# Nanobody substitutions against a Mailhella monooxygenase family protein

The target is an antibiotic biosynthesis monooxygenase family protein from Mailhella.

Target sequence: MSAYAITSRMRAKQGMEEEFAELLVAYEKSCAGHPGLISHCLQRNIDDPREFLFHEIYDSKEHLIQHRAAPENKRWAPVRDAHIDERHVHTWELLNMEGPAALAWKKHD

Starting nanobody, numbered sequentially rather than by an antibody scheme: QVQLQESGGGLVQPGGSLRLSCAASGSTDNIMIMGWYRQVPGKERELVATIYRNGATAFADSARGRFTISRGNAKNTVYLQMNNLKPEDTAVYYCWSVPSSGSLEFTWGQGTQVTVSS

Computed backbone of the complex, before any changes:
């Protein structure tokens, strides 16, 4: 099993937390049809309402790369960048995933 | 569907001011964000300013301090006030919007030319 993940941690400019959350949900919905997507989650830090995390899992490195190169991301990036003070992105090899969502994916393999 | 129409572009000397307007029509209740991009010939469009439906605003670094963005009383018109204009501000300025439908399919106006030259 060779799944890959990306995390994108973003810190919204002060006073824009709720507006940015709304925009992030809209962006996430636009990603739902991307090839190989297993999971795409948006989280907000409960101790710091300015901090948001995308956690995305793809069934292959190729599909992760295709997602990163999608035209939607080129349109998205400038809007995102105008609304944040900080962004950190990392890519990960998925070593294991458990839970009901993982069961559906694992059964097809 | 939303249609966007810009106006207010023109020729201005360095240090001058211009006010751009963008009127939205059609399904305007579906707009989450409106704002402005600009494009210098041979370069990609760049974000200038945004305004959310609740009035919150954000600016690109190049515009901060010199430009302001606001909504008209009817909320379907957005204004970009540009002060202390510099030759580097010469570009086609596009109104744009993001729909509330959860799509990043931006809607663009036709563009209005701003030229800053002596």
């Amino acid at each position: 099993m060779s799944a890959y993940a990306i995390t994108s941690r973003m810190r919204a400019k002060q006073g824009m937390e709720e507006e940015f959350a709304e925009l992030l949900v809209a962006y996430e919905k636009s990603c739902a049809g991307h090839p190989g997507l297993i999971s795409h989650c948006l989280q907000r830090n409960i101790d710091d309402p300015r901090e948001f995390l995308f956690h995305e899992i793809y069934d292959s490195k190729e599909h992760l790369i295709q997602h990163r190169a999608a035209p939607e991301n080129k349109r998205w990036a400038p809007v995102r960048d105008a609304h944040i003070d900080e962004r950190h992105v990392h890519t990960w090899e998925l070593l294991n995933m458990e839970g009901p969502a993982a069961l559906a994916w694992k059964k097809h393999d | 569907q939303v249609q966007l129409q810009e106006s207010g572009g023109g020729l201005v000397q360095p240090g001058g001011s211009l006010r751009l307007s963008c009127a939205a029509s059609g399904s305007t209740d579906n707009i989450m964000i409106m704002g402005w991009y600009r494009q210098v010939p041979g370069k990609e469009r760049e974000l200038v300013a945004t305004i959310y439906r609740n009035g919150a605003t954000a600016f690109a670094d190049s515009a901060r301090g010199r430009f302001t963005i606001s909504r008209g009383n009817a909320k379907n018109t957005v204004y970009l006030q540009m002060n202390n204009l510099k030759p580097e501000d010469t570009a086609v300025y596009y109104c744009w919007s993001v729909p509330s439908s959860g799509s990043l399919e931006f809607t663009w106006g036709q563009g209005t030319q701003v030229t800053v030259s002596s």

All structures and binding changes here are computed predictions, not measurements.

## Candidate 1: Y52T + E105T

Y52T + E105T against this target: predicted to be unfavorable. Threonine replaces an aromatic ring in the binder's CDR2 and a negative charge in CDR3. Neither the start nor this candidate docks reliably, so contacts cannot explain the decline.

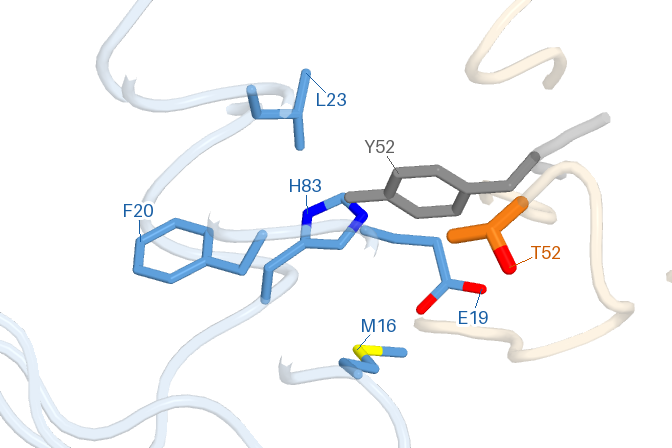
Y52T with target M16, E19, F20, L23 and H83, showing the old side chain in gray, the new one in orange and target residues in blue. The close-ups each come from a single predicted structure, whose polar contacts are dashed; some don't hold up in repeat predictions, and the text doesn't count them.

## Candidate 2: L104R

Introducing L104R into the starting binder decreases its predicted affinity. A hydrophobic CDR3 side chain becomes long and positively charged. The position may prefer a nonpolar residue, but there is no dependable pose to check that against.

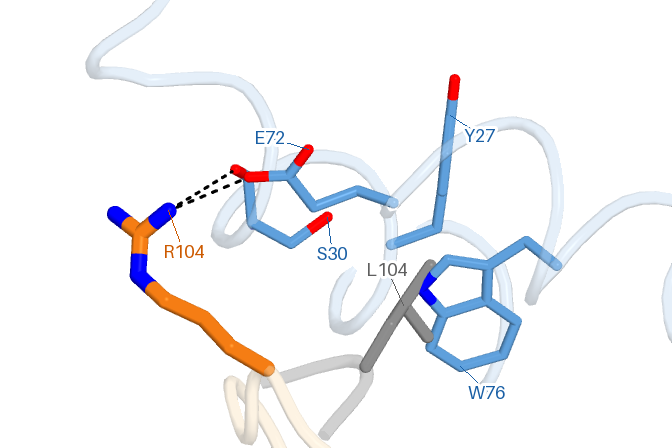
L104R with target Y27, S30, E72 and W76.

## Candidate 3: T50H + E105Y

The thing to know about T50H + E105Y is that it weakens the modelled interaction relative to the start. CDR2 gains an imidazole, and CDR3 trades a carboxylate for a phenol. Placement on the target stays uncertain, and neither substitution can be blamed alone.

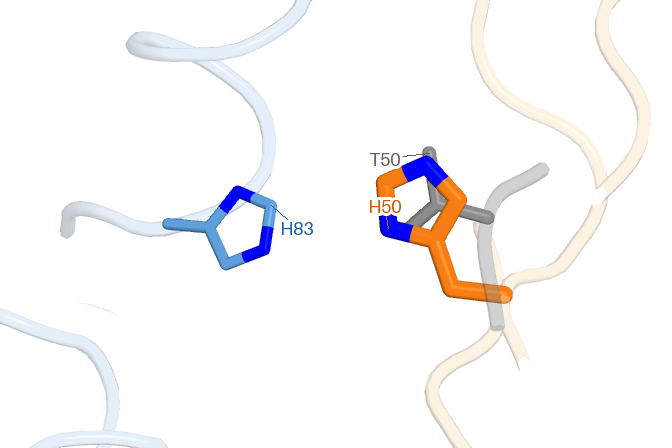
T50H with target H83.

## Candidate 4: G102L + F106E

As for G102L + F106E, this candidate is expected to bind more loosely than the start. CDR3 loses a flexible glycine and exchanges an aromatic ring for an acid. Without a settled binding mode, the cause remains open.

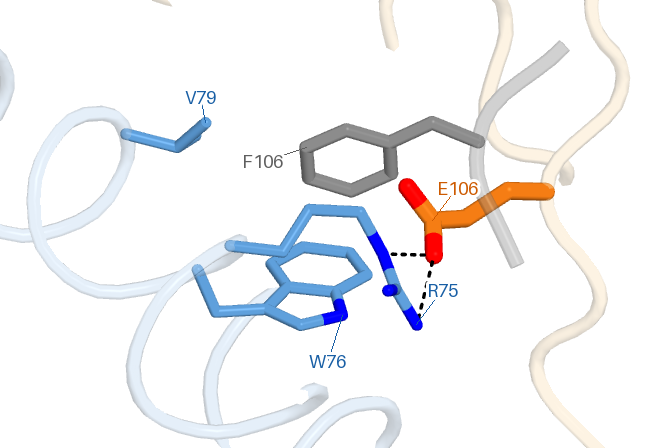
F106E with target R75, W76 and V79.

## Candidate 5: L104I

When L104I is introduced into the starting design, predicted binding holds roughly steady. Isoleucine keeps the size and hydrophobicity of this CDR3 residue, which may be why it is tolerated better than arginine. The pose is still unresolved, and leucine stays.

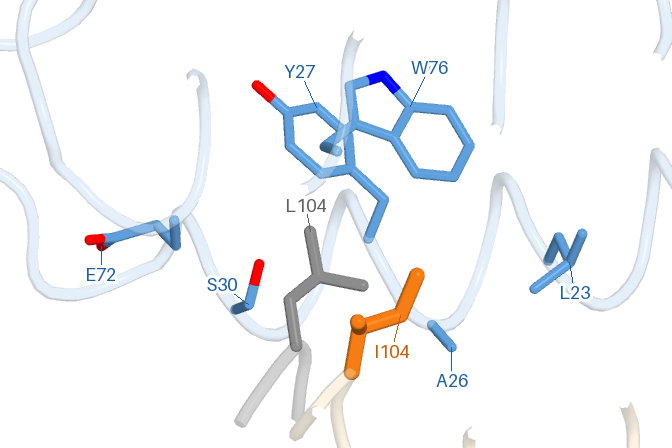
L104I with target L23, A26, Y27, S30, E72 and W76.

## Candidate 6: G102V

G102V against this target: computed to be unfavorable. A branched, nonpolar side chain might suit this part of CDR3 poorly, though no trustworthy contacts are available to show it. The start remains the best design so far.

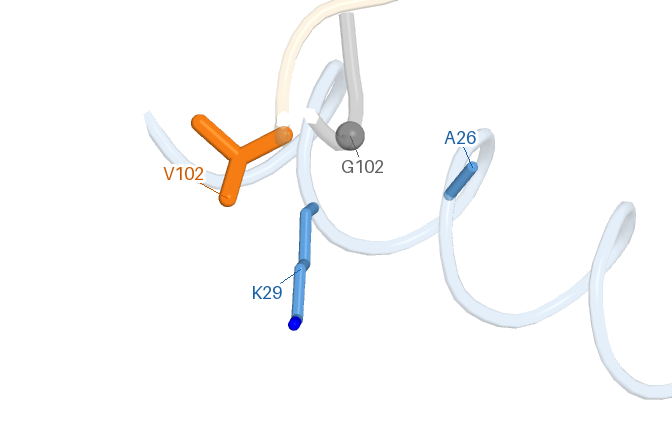
G102V with target A26 and K29.

## Candidate 7: W96Y + F106L

Introducing W96Y + F106L lowers the binder's predicted affinity. Both substitutions shrink aromatic residues in CDR3, possibly removing useful packing surface. The docking is too uncertain to confirm this, and neither is kept.

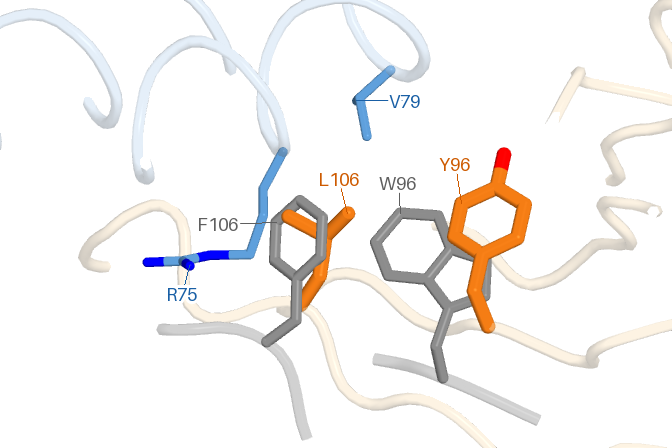
F106L and W96Y with target R75 and V79.

## Candidate 8: T50F

The main point about T50F is that it strengthens the predicted interaction. The binder now takes a well-defined position, with F50 in CDR2 resting against V79, A82 and H83 on a target helix. The phenyl ring plausibly gives this largely nonpolar patch more to pack against than threonine does. This becomes the best design so far.

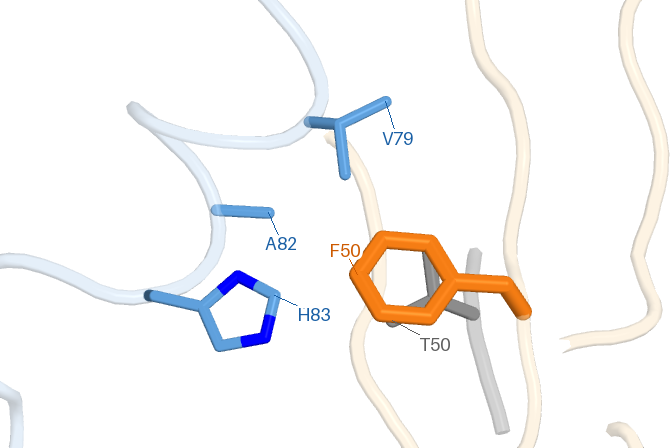
T50F with target V79, A82 and H83.

## Candidate 9: N54H + W96Y

With N54H + W96Y, the binder is predicted to hold the target more loosely than the T50F design does. In CDR2, N54 hydrogen-bonds to target E19, whereas histidine only grazes target E22. In CDR3, W96 packs against target V79, which the smaller tyrosine hardly reaches. Either loss could account for the result, and both substitutions are dropped.

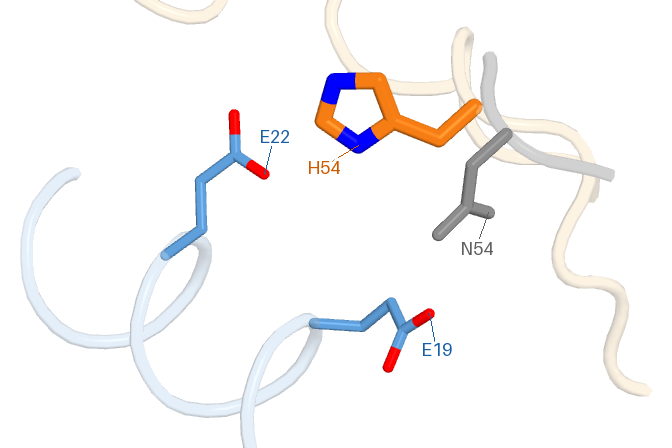
N54H with target E19 and E22.

## Candidate 10: S101K + G102N

When S101K + G102N enters the best design so far, modelled binding stays about level. In CDR3, S101 has no consistent partner, and lysine merely brushes target A26 and K29. Binder G102 skims target A26, K29 and S30, while asparagine hydrogen-bonds to K29. Binder I33 also settles against target L23.

These additions bring no clear benefit, perhaps because the hydrogen bond competes with water or the two lysines repel. The pair is not carried forward.

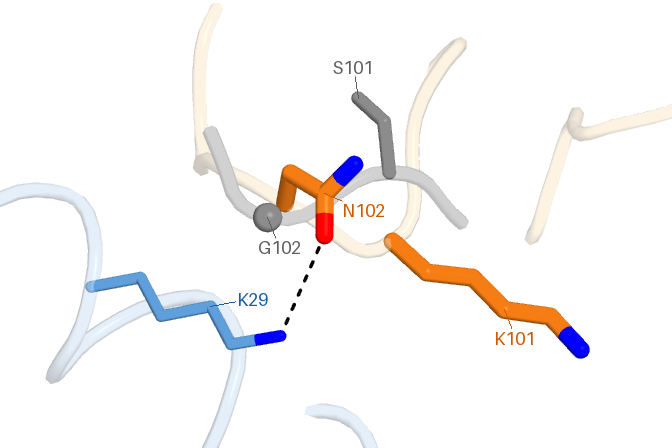
G102N and S101K with target K29.

## Candidate 11: F50T + A58V

F50T + A58V against this target: unfavorable in the prediction. Beforehand, binder F50 lies against target V79, A82 and H83, and binder A58 lightly touches target M16 and A82. After these CDR2 substitutions, the pose is no longer reliable. Removing the ring that first settled it is a likely cause, but the valine's effect is not isolated. The T50F design stands.

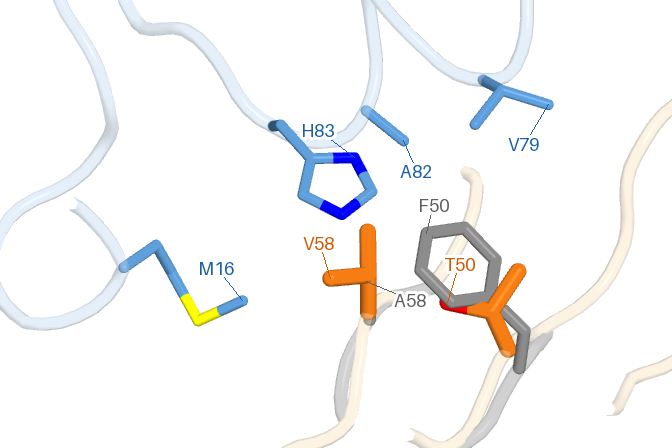
A58V and F50T with target M16, V79, A82 and H83.

## Candidate 12: I33L + T57A

Introducing I33L + T57A increases the binder's computed affinity. Position 33 in CDR1 has only marginal contact with target L23 before and after, as does position 57 in CDR2 with target M16. The contacts therefore do not explain the gain. Both substitutions remove beta-branching, which might ease the loop backbones, and they go forward together in the best design so far.

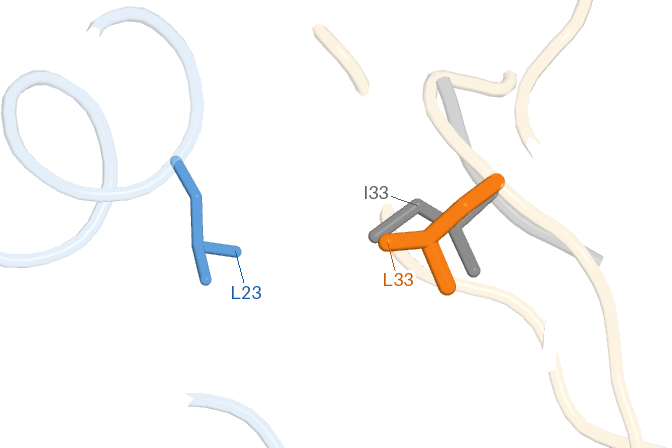
I33L with target L23.

## Candidate 13: F50T + L104F

The thing to know about F50T + L104F is that it strengthens the modelled interaction. In CDR3, L104 packs against target A26, Y27 and W76. Phenylalanine spreads across target L23, Y27, R75, W76 and V79, bridging two helical stretches, and its backbone hydrogen-bonds to that of target A26. A broad, flat ring seems well matched to this aromatic and aliphatic surface.

In CDR2, T50 gives up the phenylalanine's packing with target V79 and A82, but still lies against H83 and now hydrogen-bonds to it. Binder L33 gains packing with target L23, and binder N54 with target E19. Binder A56 shifts from target E19 to M16, while binder Y52 loses its hydrogen bond to target H83.

One reading is that F104 supplies enough anchoring to make a ring at 50 unnecessary, although it is never tested alone. Both substitutions are kept.

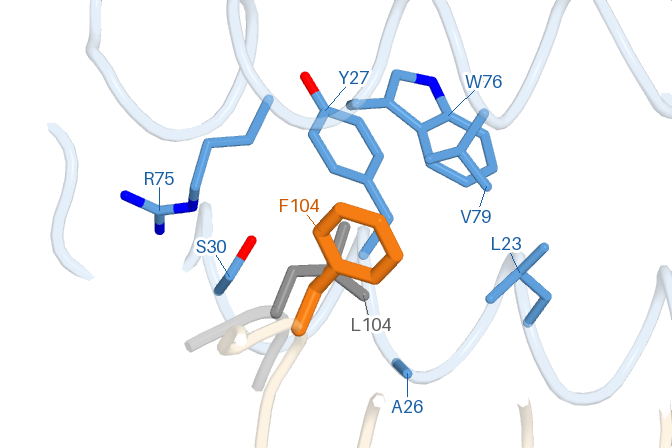
L104F with target L23, A26, Y27, S30, R75, W76 and V79.

## Candidate 14: M32F

As for M32F, this candidate is expected to bind more loosely than the best design so far. Both side chains at this CDR1 position sit against target E22 and L23, so the differences lie elsewhere. Binder L33 loses its packing with target L23, and binder S103 with target K29 and S30, although binder Y52 regains its hydrogen bond to target H83. The rigid ring may displace neighbors that flexible methionine accommodates. M32 stays.

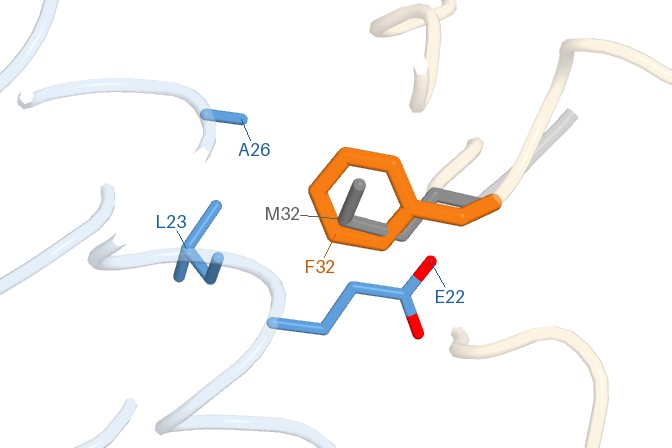
M32F with target E22, L23 and A26.

## Candidate 15: Y52F

When Y52F is introduced into the best design so far, predicted binding improves. This CDR2 ring keeps its packing with target M16, E19 and H83 and adds L23, while binder S103 loses packing with target K29. Tyrosine has already lost its hydrogen bond to target H83 in the parent design, so removing the hydroxyl may spare the cost of burying an unpaired polar group. Y52F is carried forward.

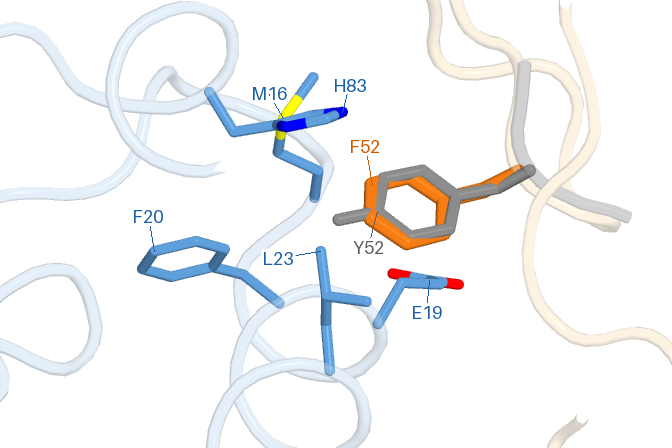
Y52F with target M16, E19, F20, L23 and H83.

## Candidate 16: F52S + A56Y

F52S + A56Y against this target: predicted to be strongly unfavorable. In CDR2, F52 covers target M16, E19, L23 and H83, of which serine retains only E19. Binder A56 fits against target M16, whereas tyrosine just skims target G15 and E19.

The losses spread to the hydrogen bond between binder T50 and target H83, and to the packing of binder N54 and F104 with target E19 and L23, respectively. A new salt bridge from binder R53 to target E22 does not compensate. A cavity at 52, excess bulk at 56 or both may be responsible, and the pair is discarded.

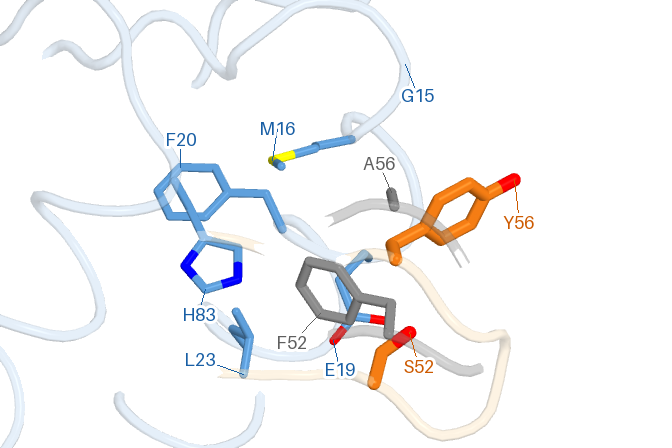
F52S and A56Y with target G15, M16, E19, F20, L23 and H83.

## The final design and what the target favors

The best design overall is candidate 15, which differs from the start by I33L + Y52F + T57A + L104F. Its interface is confidently modelled, and its predicted binding is far better than the start's.

Final sequence: QVQLQESGGGLVQPGGSLRLSCAASGSTDNIMLMGWYRQVPGKERELVATIFRNGAAAFADSARGRFTISRGNAKNTVYLQMNNLKPEDTAVYYCWSVPSSGSFEFTWGQGTQVTVSS

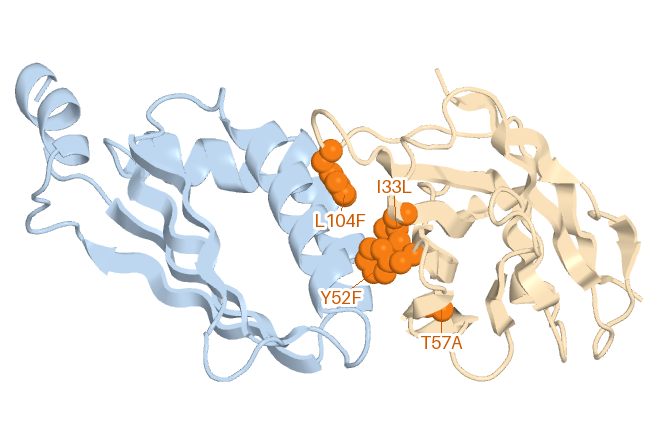
The final complex, with the target in pale blue, the binder in pale orange and side chains that differ from the start as orange spheres.

The predictions favor hydrophobic coverage of the target's helical face around L23, Y27, W76, V79 and H83. Binder F104 and F52 make the broadest contacts and converge on target L23, supported by flexible M32 and aliphatic L33 from CDR1. The binder's large aromatics W96 and F106 extend the packing to target V79 and R75, respectively.

Around that core, the favored binder side chains are small. N54 hydrogen-bonds to target E19, A56 meets target M16, A58 meets target A82 and H83, and S103 meets target S30. Binder position 50 depends on context: phenylalanine helps the starting design, while threonine, hydrogen-bonded to target H83, works alongside F104.

The predictions disfavor arginine at binder position 104, valine at 102 and phenylalanine at 32. Paired substitutions also argue, less directly, against small polar residues at 52 and against shrinking 96 or 106. Binder R64, in the framework, sits near the like-charged target K13, a possible liability that remains untested. Overall, the predictions favor preserving the shared hydrophobic packing over trading it for an extra hydrogen bond or salt bridge.